The target was a DUF3168 domain-containing protein from Desulfovibrio, or possibly one domain of it. Its binding site joined a helical surface, hydrophobic at one end and positively charged at the other, to neighbouring loops with exposed backbone. All structures and binding outcomes described here are computational predictions, not measurements.

Target sequence: MILELLTELEVFLQQALATVPLPSPERGAGELAPARVFLGAIPRTTEEHKAFPCAVLRWQKGEDTEEDSSETVDILLGVYSPAGLDIAETWIAVLVGRLRRLLLEHRCLGKWEMELPLTSAKPDPEKQQERFHIATISTQWRRTLPSDPVMEA

Starting minibinder, 80 residues: MEKLKKFIEEYEEDLGEEVTEKLKELLKEMEKSGDEGKIKKIKNKMLTLILEFNEEEDEKGNSDKSSKIYRKGMSILLSL

Predicted starting complex, target first:
């Protein structure tokens, strides 16, 4: 169940981020690419800063009741500001705004429905690196469970 | 600078009157300035305008076309 939701979110993010490519520390200043989407974590073989721009899907919590399942998934966004320019704050705000808008417009992914509130946050400014900014969007999803066939007999 | 002038002229119709006017005004201000700090602030304003344009067009469903304009404008500004 959680893997299905994460896969739906991965596709959603890839599509949402495709039309706002961003600079990367591994490229020249004018060479842009869409943020890369990772499930769980950035791979250990990738240096942390080389993964920017990125979106990381993190499962945080799940709960099952007799009637439904719920899952909490965080979206960690990371952006990079090239030397000589400091617009990482603006880029992170744009990505958060775009994803919030699209999530609110498209509340359903497969069998999962997003619940409100939809929250987003940045770490304290003192903890942000000058060239590398991050933000988190916290999402909650719910689906109904199928009826027990034995009970229906 | 010359690439930036050509970009604004080429995409004037797509960017619209308001965005084009603001970009032209900022370009004039940047051409007059000899101060790197001021030039950096002007570049950030131009980048912001192009970002906002792309987001507004995405809301309208025009993201395929607008993202090409955004990519070109961003690439030019980030290379200055």
């Amino acid at each position: 169940m959680i893997l299905e939701l994460l896969t739906e979110l991965e596709v959603f993010l890839q599509q949402a981020l495709a039309t706002v490519p961003l600079p990367s520390p591994e490229r020249g200043a004018g060479e842009l690419a869409p943020a890369r989407v990772f499930l769980g974590a950035i791979p250990r073989t990738t240096e942390e800063h080389k993964a920017f721009p990125c979106a990381v899907l993190r499962w945080q919590k799940g709960e099952d009741t007799e009637e439904d399942s719920s899952e909490t998934v965080d979206i960690l966004l990371g952006v990079y500001s090239p030397a000589g320019l400091d617009i990482a704050e603006t880029w992170i705000a744009v990505l958060v705004g775009r994803l919030r808008r699209l999530l609110l417009e498209h509340r359903c992914l497969g069998k999962w429905e997003m619940e409100l509130p939809l929250t987003s946050a940045k770490p304290d400014p003192e903890k942000q690196q000058e060239r590398f900014h991050i933000a988190t969007i916290s999402t909650q999803w719910r689906r109904t469970l199928p009826s027990d066939p034995v009970m229906e007999a | 600078m010359e690439k930036l002038k050509k970009f604004i002229e080429e995409y004037e119709e797509d960017l619209g009157e308001e965005v084009t006017e603001k970009l032209k005004e900022l370009l004039k201000e940047m051409e007059k300035s000899g101060d790197e700090g001021k030039i950096k602030k002007i570049k950030n304003k131009m980048l912001t305008l192009i970002l906002e344009f792309n987001e507004e067009e995405d809301e309208k469903g025009n993201s395929d076309k607008s993202s090409k304009i955004y990519r070109k404008g961003m690439s030019i500004l980030l290379s200055l």

The binder met the site with its third and fourth helices. On helix 3, L47 and L51 covered the target's L85, I87, W91 and V94, while E55, D58 and E59 formed salt bridges with target R98 and R101. Helix 4, from S63 to L78, followed the target loop running from T19 to L32.

The first variant combined L51A, Y70E and R71L, and it was expected to hurt binding badly. No reliable bound arrangement emerged. L51 had rested against target W91 and V94, while Y70 and R71 had hydrogen bonded to the backbone of target P21 and L32, respectively. The mutations probably weakened the hold of both helices at once.

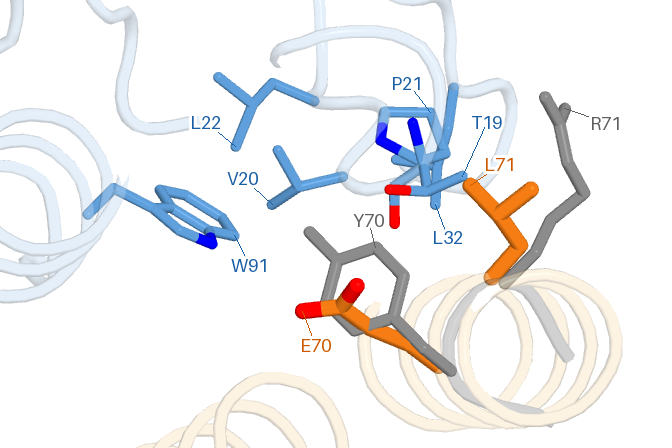
Y70E and R71L are laid onto the earlier pose near target P21, L32 and W91, with old side chains gray, new ones orange and target residues blue. Each close-up shows one of several predicted models, with close polar atoms joined by dashes; the text counts only contacts that most of the models share.

N54K, R71N and L78K, also made on the starting design, greatly underperformed it in silico. The binder could not be placed with confidence. N54 and R71 had bonded to the target's loop backbone, and L78 had touched target P23. Changing the reach of both hydrogen bond donors while putting a charge beside a proline may have spoiled the fit to the loop.

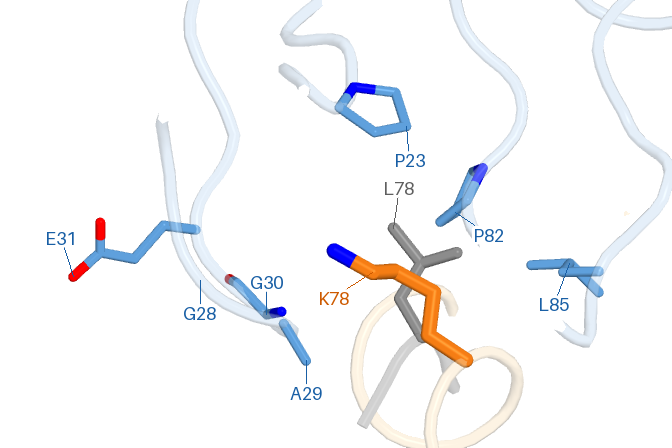
L78K is shown near target P23, P82 and L85.

With L51I, D58F and L80Q, the predicted effect was positive. Isoleucine at 51 kept the contacts with target W91 and V94 and added I87 and T90. F58 gave up aspartate's salt bridges but lay against target R98 and L102, suggesting that an aromatic ring can make use of this partly charged surface. Position 80, in a loop, made no lasting contact before or after. Elsewhere, S67 gained a hydrogen bond to the target's T19 backbone and Y70 gained one to target W91, while K40 left target L85. No single mutation could be credited, and all three were carried forward in the best design so far.

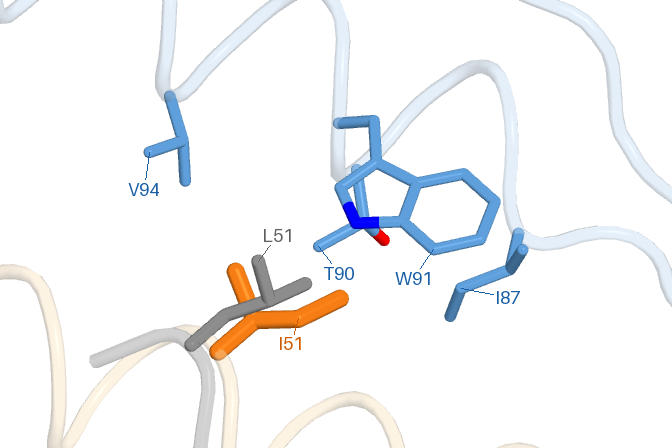
L51I is shown among target I87, T90, W91 and V94.

Adding F58I, S63D and L78F to that design was expected to reduce affinity sharply. The modelled complex was too uncertain to interpret. L78 had fitted among target P23, P82 and W91, where a rigid ring may be too bulky. Removing the ring at 58 or placing a charge beside target T19 could also have contributed.

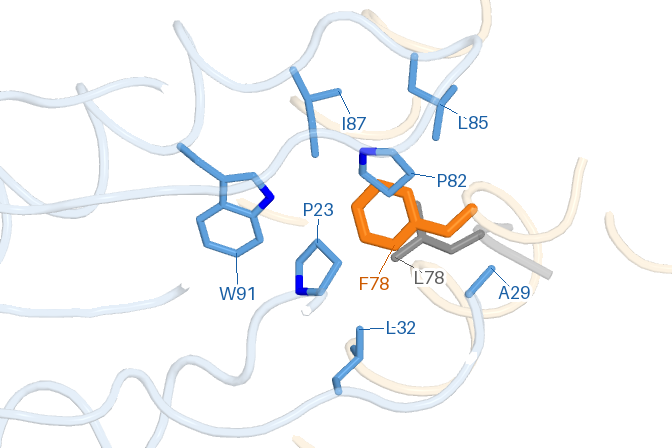
L78F is shown with target P23, P82 and W91.

A variant carrying E59M, Y70V and R71T underperformed the best design so far by a wide margin in silico. V70 still touched target P21, but lost target V20 and tyrosine's hydrogen bonds to target P21 and W91. T71 no longer bonded to the target's L32 backbone, and M59 touched target R101 without a salt bridge. All three stayed at the interface, so mere contact was apparently insufficient.

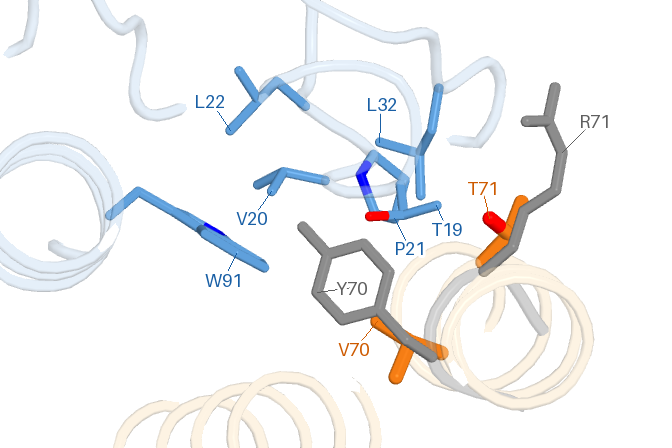
Y70V and R71T are shown beside target V20, P21, L32 and W91.

The predicted effect of E55Q, E59K and S75Q was strongly negative. Q55 replaced a salt bridge to target R98 with a hydrogen bond, and K59 put a positive charge against target R101. Q75 kept serine's bond to the target's G30 backbone and also reached L32. The likeliest cost was the loss of charge complementarity opposite the arginines.

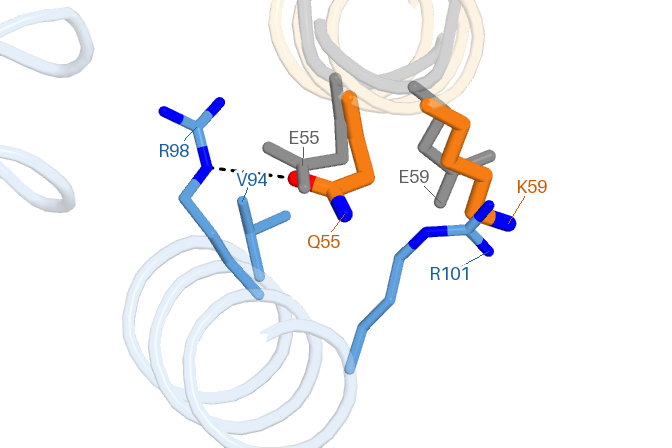
E55Q and E59K are shown facing target V94, R98 and R101.

Y70F, L78F and S79F together were expected to hurt binding severely, and gave no dependable pose. Phenylalanine lacks the hydroxyl with which Y70 had bonded to target P21 and W91. The other mutations added bulk to the end of helix 4, where S79 had only grazed target A29 and G30. Either lost bonds or crowding could account for the result.

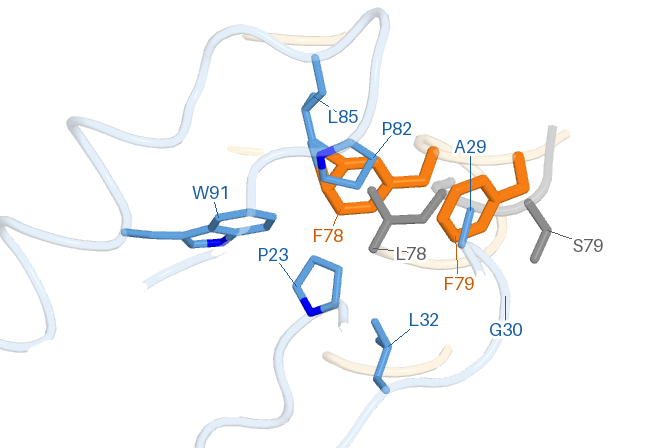
L78F and S79F are shown near target P23, A29, G30 and P82.

Next came L15F, K24R and N54H, which underperformed heavily in silico. Positions 15 and 24, on helices 1 and 2, had no stable target contact, and H54 preserved the bond to the target's T19 backbone. However, S63 lost its contact with that threonine, S67 lost its bond to it, and I51 left target I87. The larger histidine may have displaced its neighbours, although an effect on the binder's own fold could not be excluded.

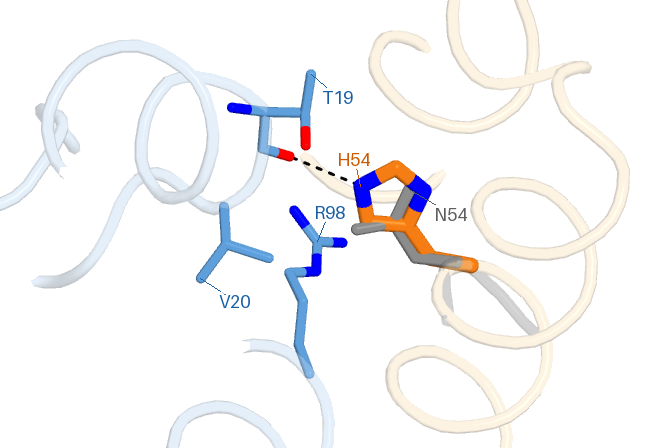
N54H is shown with target T19, V20 and R98.

For E55R, S75D and L78A, a large drop in affinity was expected. The binding mode was unresolved, leaving only the old contacts as a guide. Arginine at 55 would probably repel its former partner, target R98. Aspartate at 75 cannot donate a hydrogen bond as serine can, and alanine at 78 would fill little of the space beside target P23, P82 and W91.

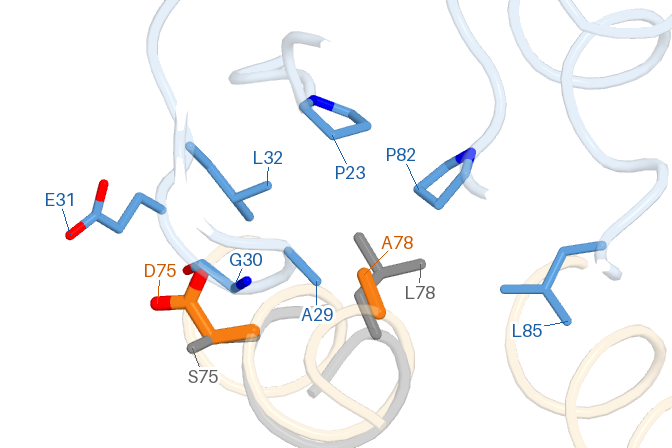
L78A and S75D are laid onto the earlier pose near target P23, G30 and P82.

The predicted effect of L47M, T48S and F58E was roughly neutral, and they were not kept. M47 held on to target I87 while trading L85 for A83, and position 48 remained peripheral. E58 stayed against target R98 but lost L102, while E55 gained a salt bridge to target R101. Electrostatic gains may have offset lost packing, so the ring at 58 appeared replaceable in this combination.

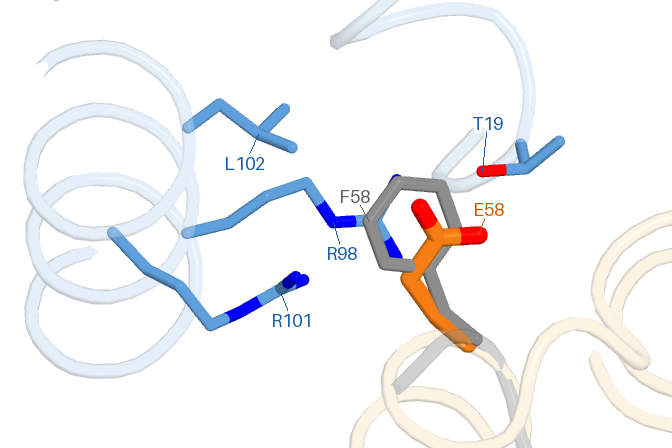
F58E is shown beside target R98, R101 and L102.

N54S, F58L and R71E were expected to reduce affinity greatly. The shorter S54 lost its bond to the target's T19 backbone, and S63 and S67 also let go of that residue. L58 only brushed the target, while E71 kept target P21 but lost L32. A new salt bridge from E55 to target R101 apparently could not make up for the loosened loop contacts.

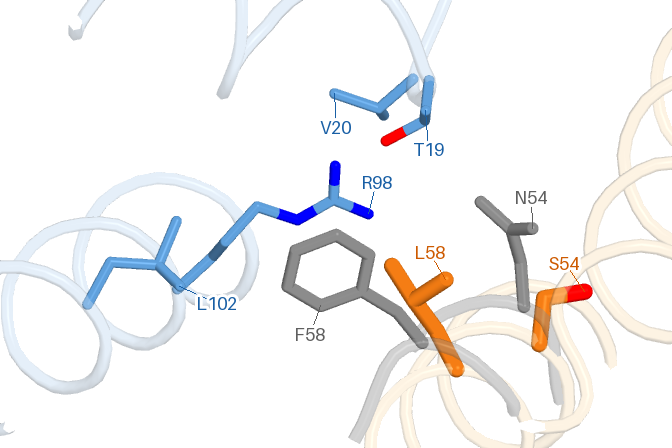
F58L and N54S are shown with target T19, R98 and L102.

The variant with N44S, E55D and F58Y underperformed in silico. S44 gained a bond to the target's D86 backbone, and D55 paired with both target R98 and R101. However, Y58 touched target T19 in place of L102, N54 switched its hydrogen bond from target T19 to R98, and S63 lost target T19. This rearrangement may have cost more than the added polar contacts returned.

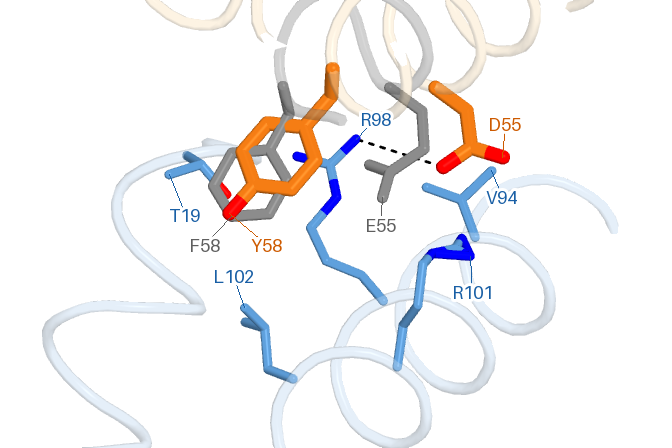
E55D and F58Y are shown near target T19, V94, R98 and R101.

Combining N44L, E55S and E59L had a strongly negative predicted effect. L44 settled against target I87 and L59 against target R101 and L102, but S55 scarcely reached target V94 and R98, and L78 lost target P23. The salt bridges from both 55 and 59 were gone, again suggesting that this stretch of helix 3 needed some negative charge.

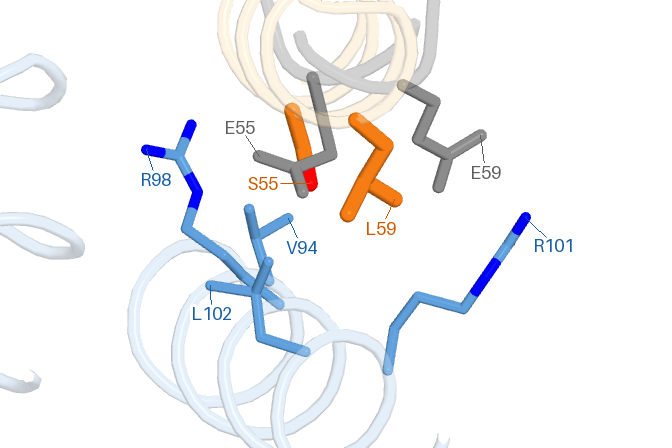
E55S and E59L are shown facing target V94, R98, R101 and L102.

F58E, E59Y and S79F were expected to hurt binding. E58 took over the salt bridge to target R101, with Y59 lying against the same arginine. F79 reached target A29, G30 and L32, but S67 and S75 lost their bonds to the target backbone. The new packing may have come at the expense of helix 4's close fit to the loop.

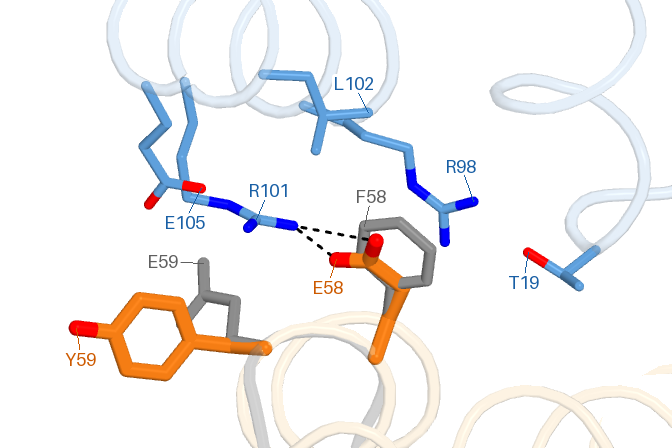
F58E and E59Y are shown with target R98, R101, L102 and E105.

With I51V, F58Y and S75N, the binder greatly underperformed in silico. The smaller V51 lost target I87, Y58 lost target L102, and N75 lacked serine's bond to the target's G30 backbone. L78 also parted from target W91. Losses across both helices probably added up, despite a new bond from N44 to the target's D86 backbone.

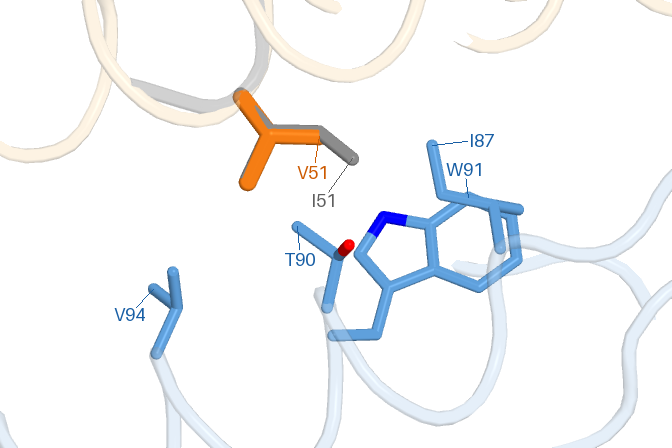
I51V is shown among target I87, T90, W91 and V94.

E59Q, R71Q and M74I were expected to enhance affinity, and they were carried forward. Q59 stayed against target R101 without the salt bridge, and Q71 kept target P21 and L32 without the backbone bond. I74 touched target L32 and W91, as methionine had. N44 gained contact with target I87, while K40, L47 and I51 each lost some contact in that region. These changes did not explain the improvement, although the less flexible isoleucine may have filled its site at a lower entropic cost.

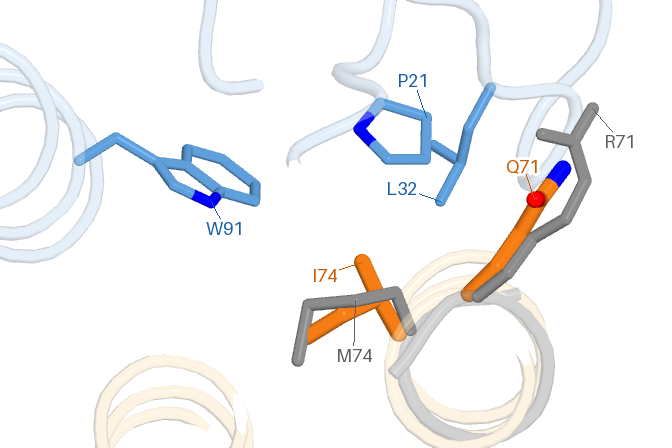
R71Q and M74I are shown beside target P21, L32 and W91.

That variant was the best overall. It carried L51I, D58F, E59Q, R71Q, M74I and L80Q, far outperformed the starting design in silico, and had a confidently modelled interface.

Final sequence: MEKLKKFIEEYEEDLGEEVTEKLKELLKEMEKSGDEGKIKKIKNKMLTLIIEFNEEEFQKGNSDKSSKIYQKGISILLSQ

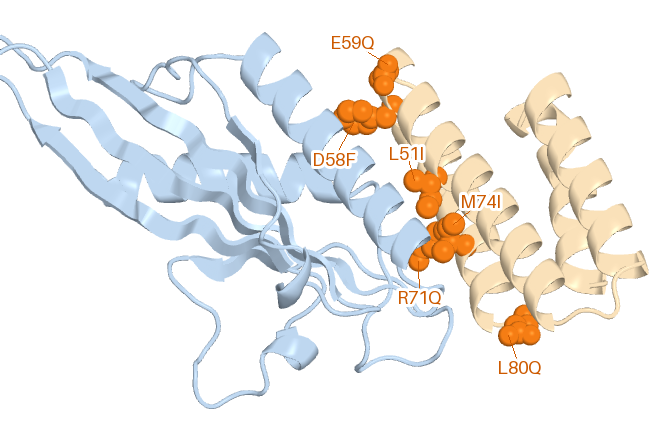
The whole final complex is shown with the target pale blue, the binder pale orange and side chains that differ from the start as orange spheres.

Because mutations always came in groups, the preferences at single positions remain inferences. The predictions favored a hydrophobic centre of aliphatic side chains: I51 against the target's T90, W91 and V94, I74 against its L32 and W91, and leucines at 47 and 78 covering its I87, P23 and P82. Along the target loop, they favored polar groups sized to bond with exposed backbone, namely N54 and S67 at target T19, Y70 at target P21 and S75 at target G30. Tyrosine suited position 70 because it could both pack against the loop and bond to target W91.

Opposite target R98 and R101, the predictions favored an acid at 55, with glutamate pairing with both in the final design. Position 58 accepted phenylalanine or, in one combination, glutamate, and neutral glutamine sufficed at 59 and 71. Changes to avoid were removing the acid at 55, replacing N54, Y70, S75 or L78, and putting a bulky ring at 79, since every variant containing one of these underperformed in silico. Added salt bridges or hydrophobic contacts did not rescue variants that lost their modelled hydrogen bonds to the target's T19 or G30.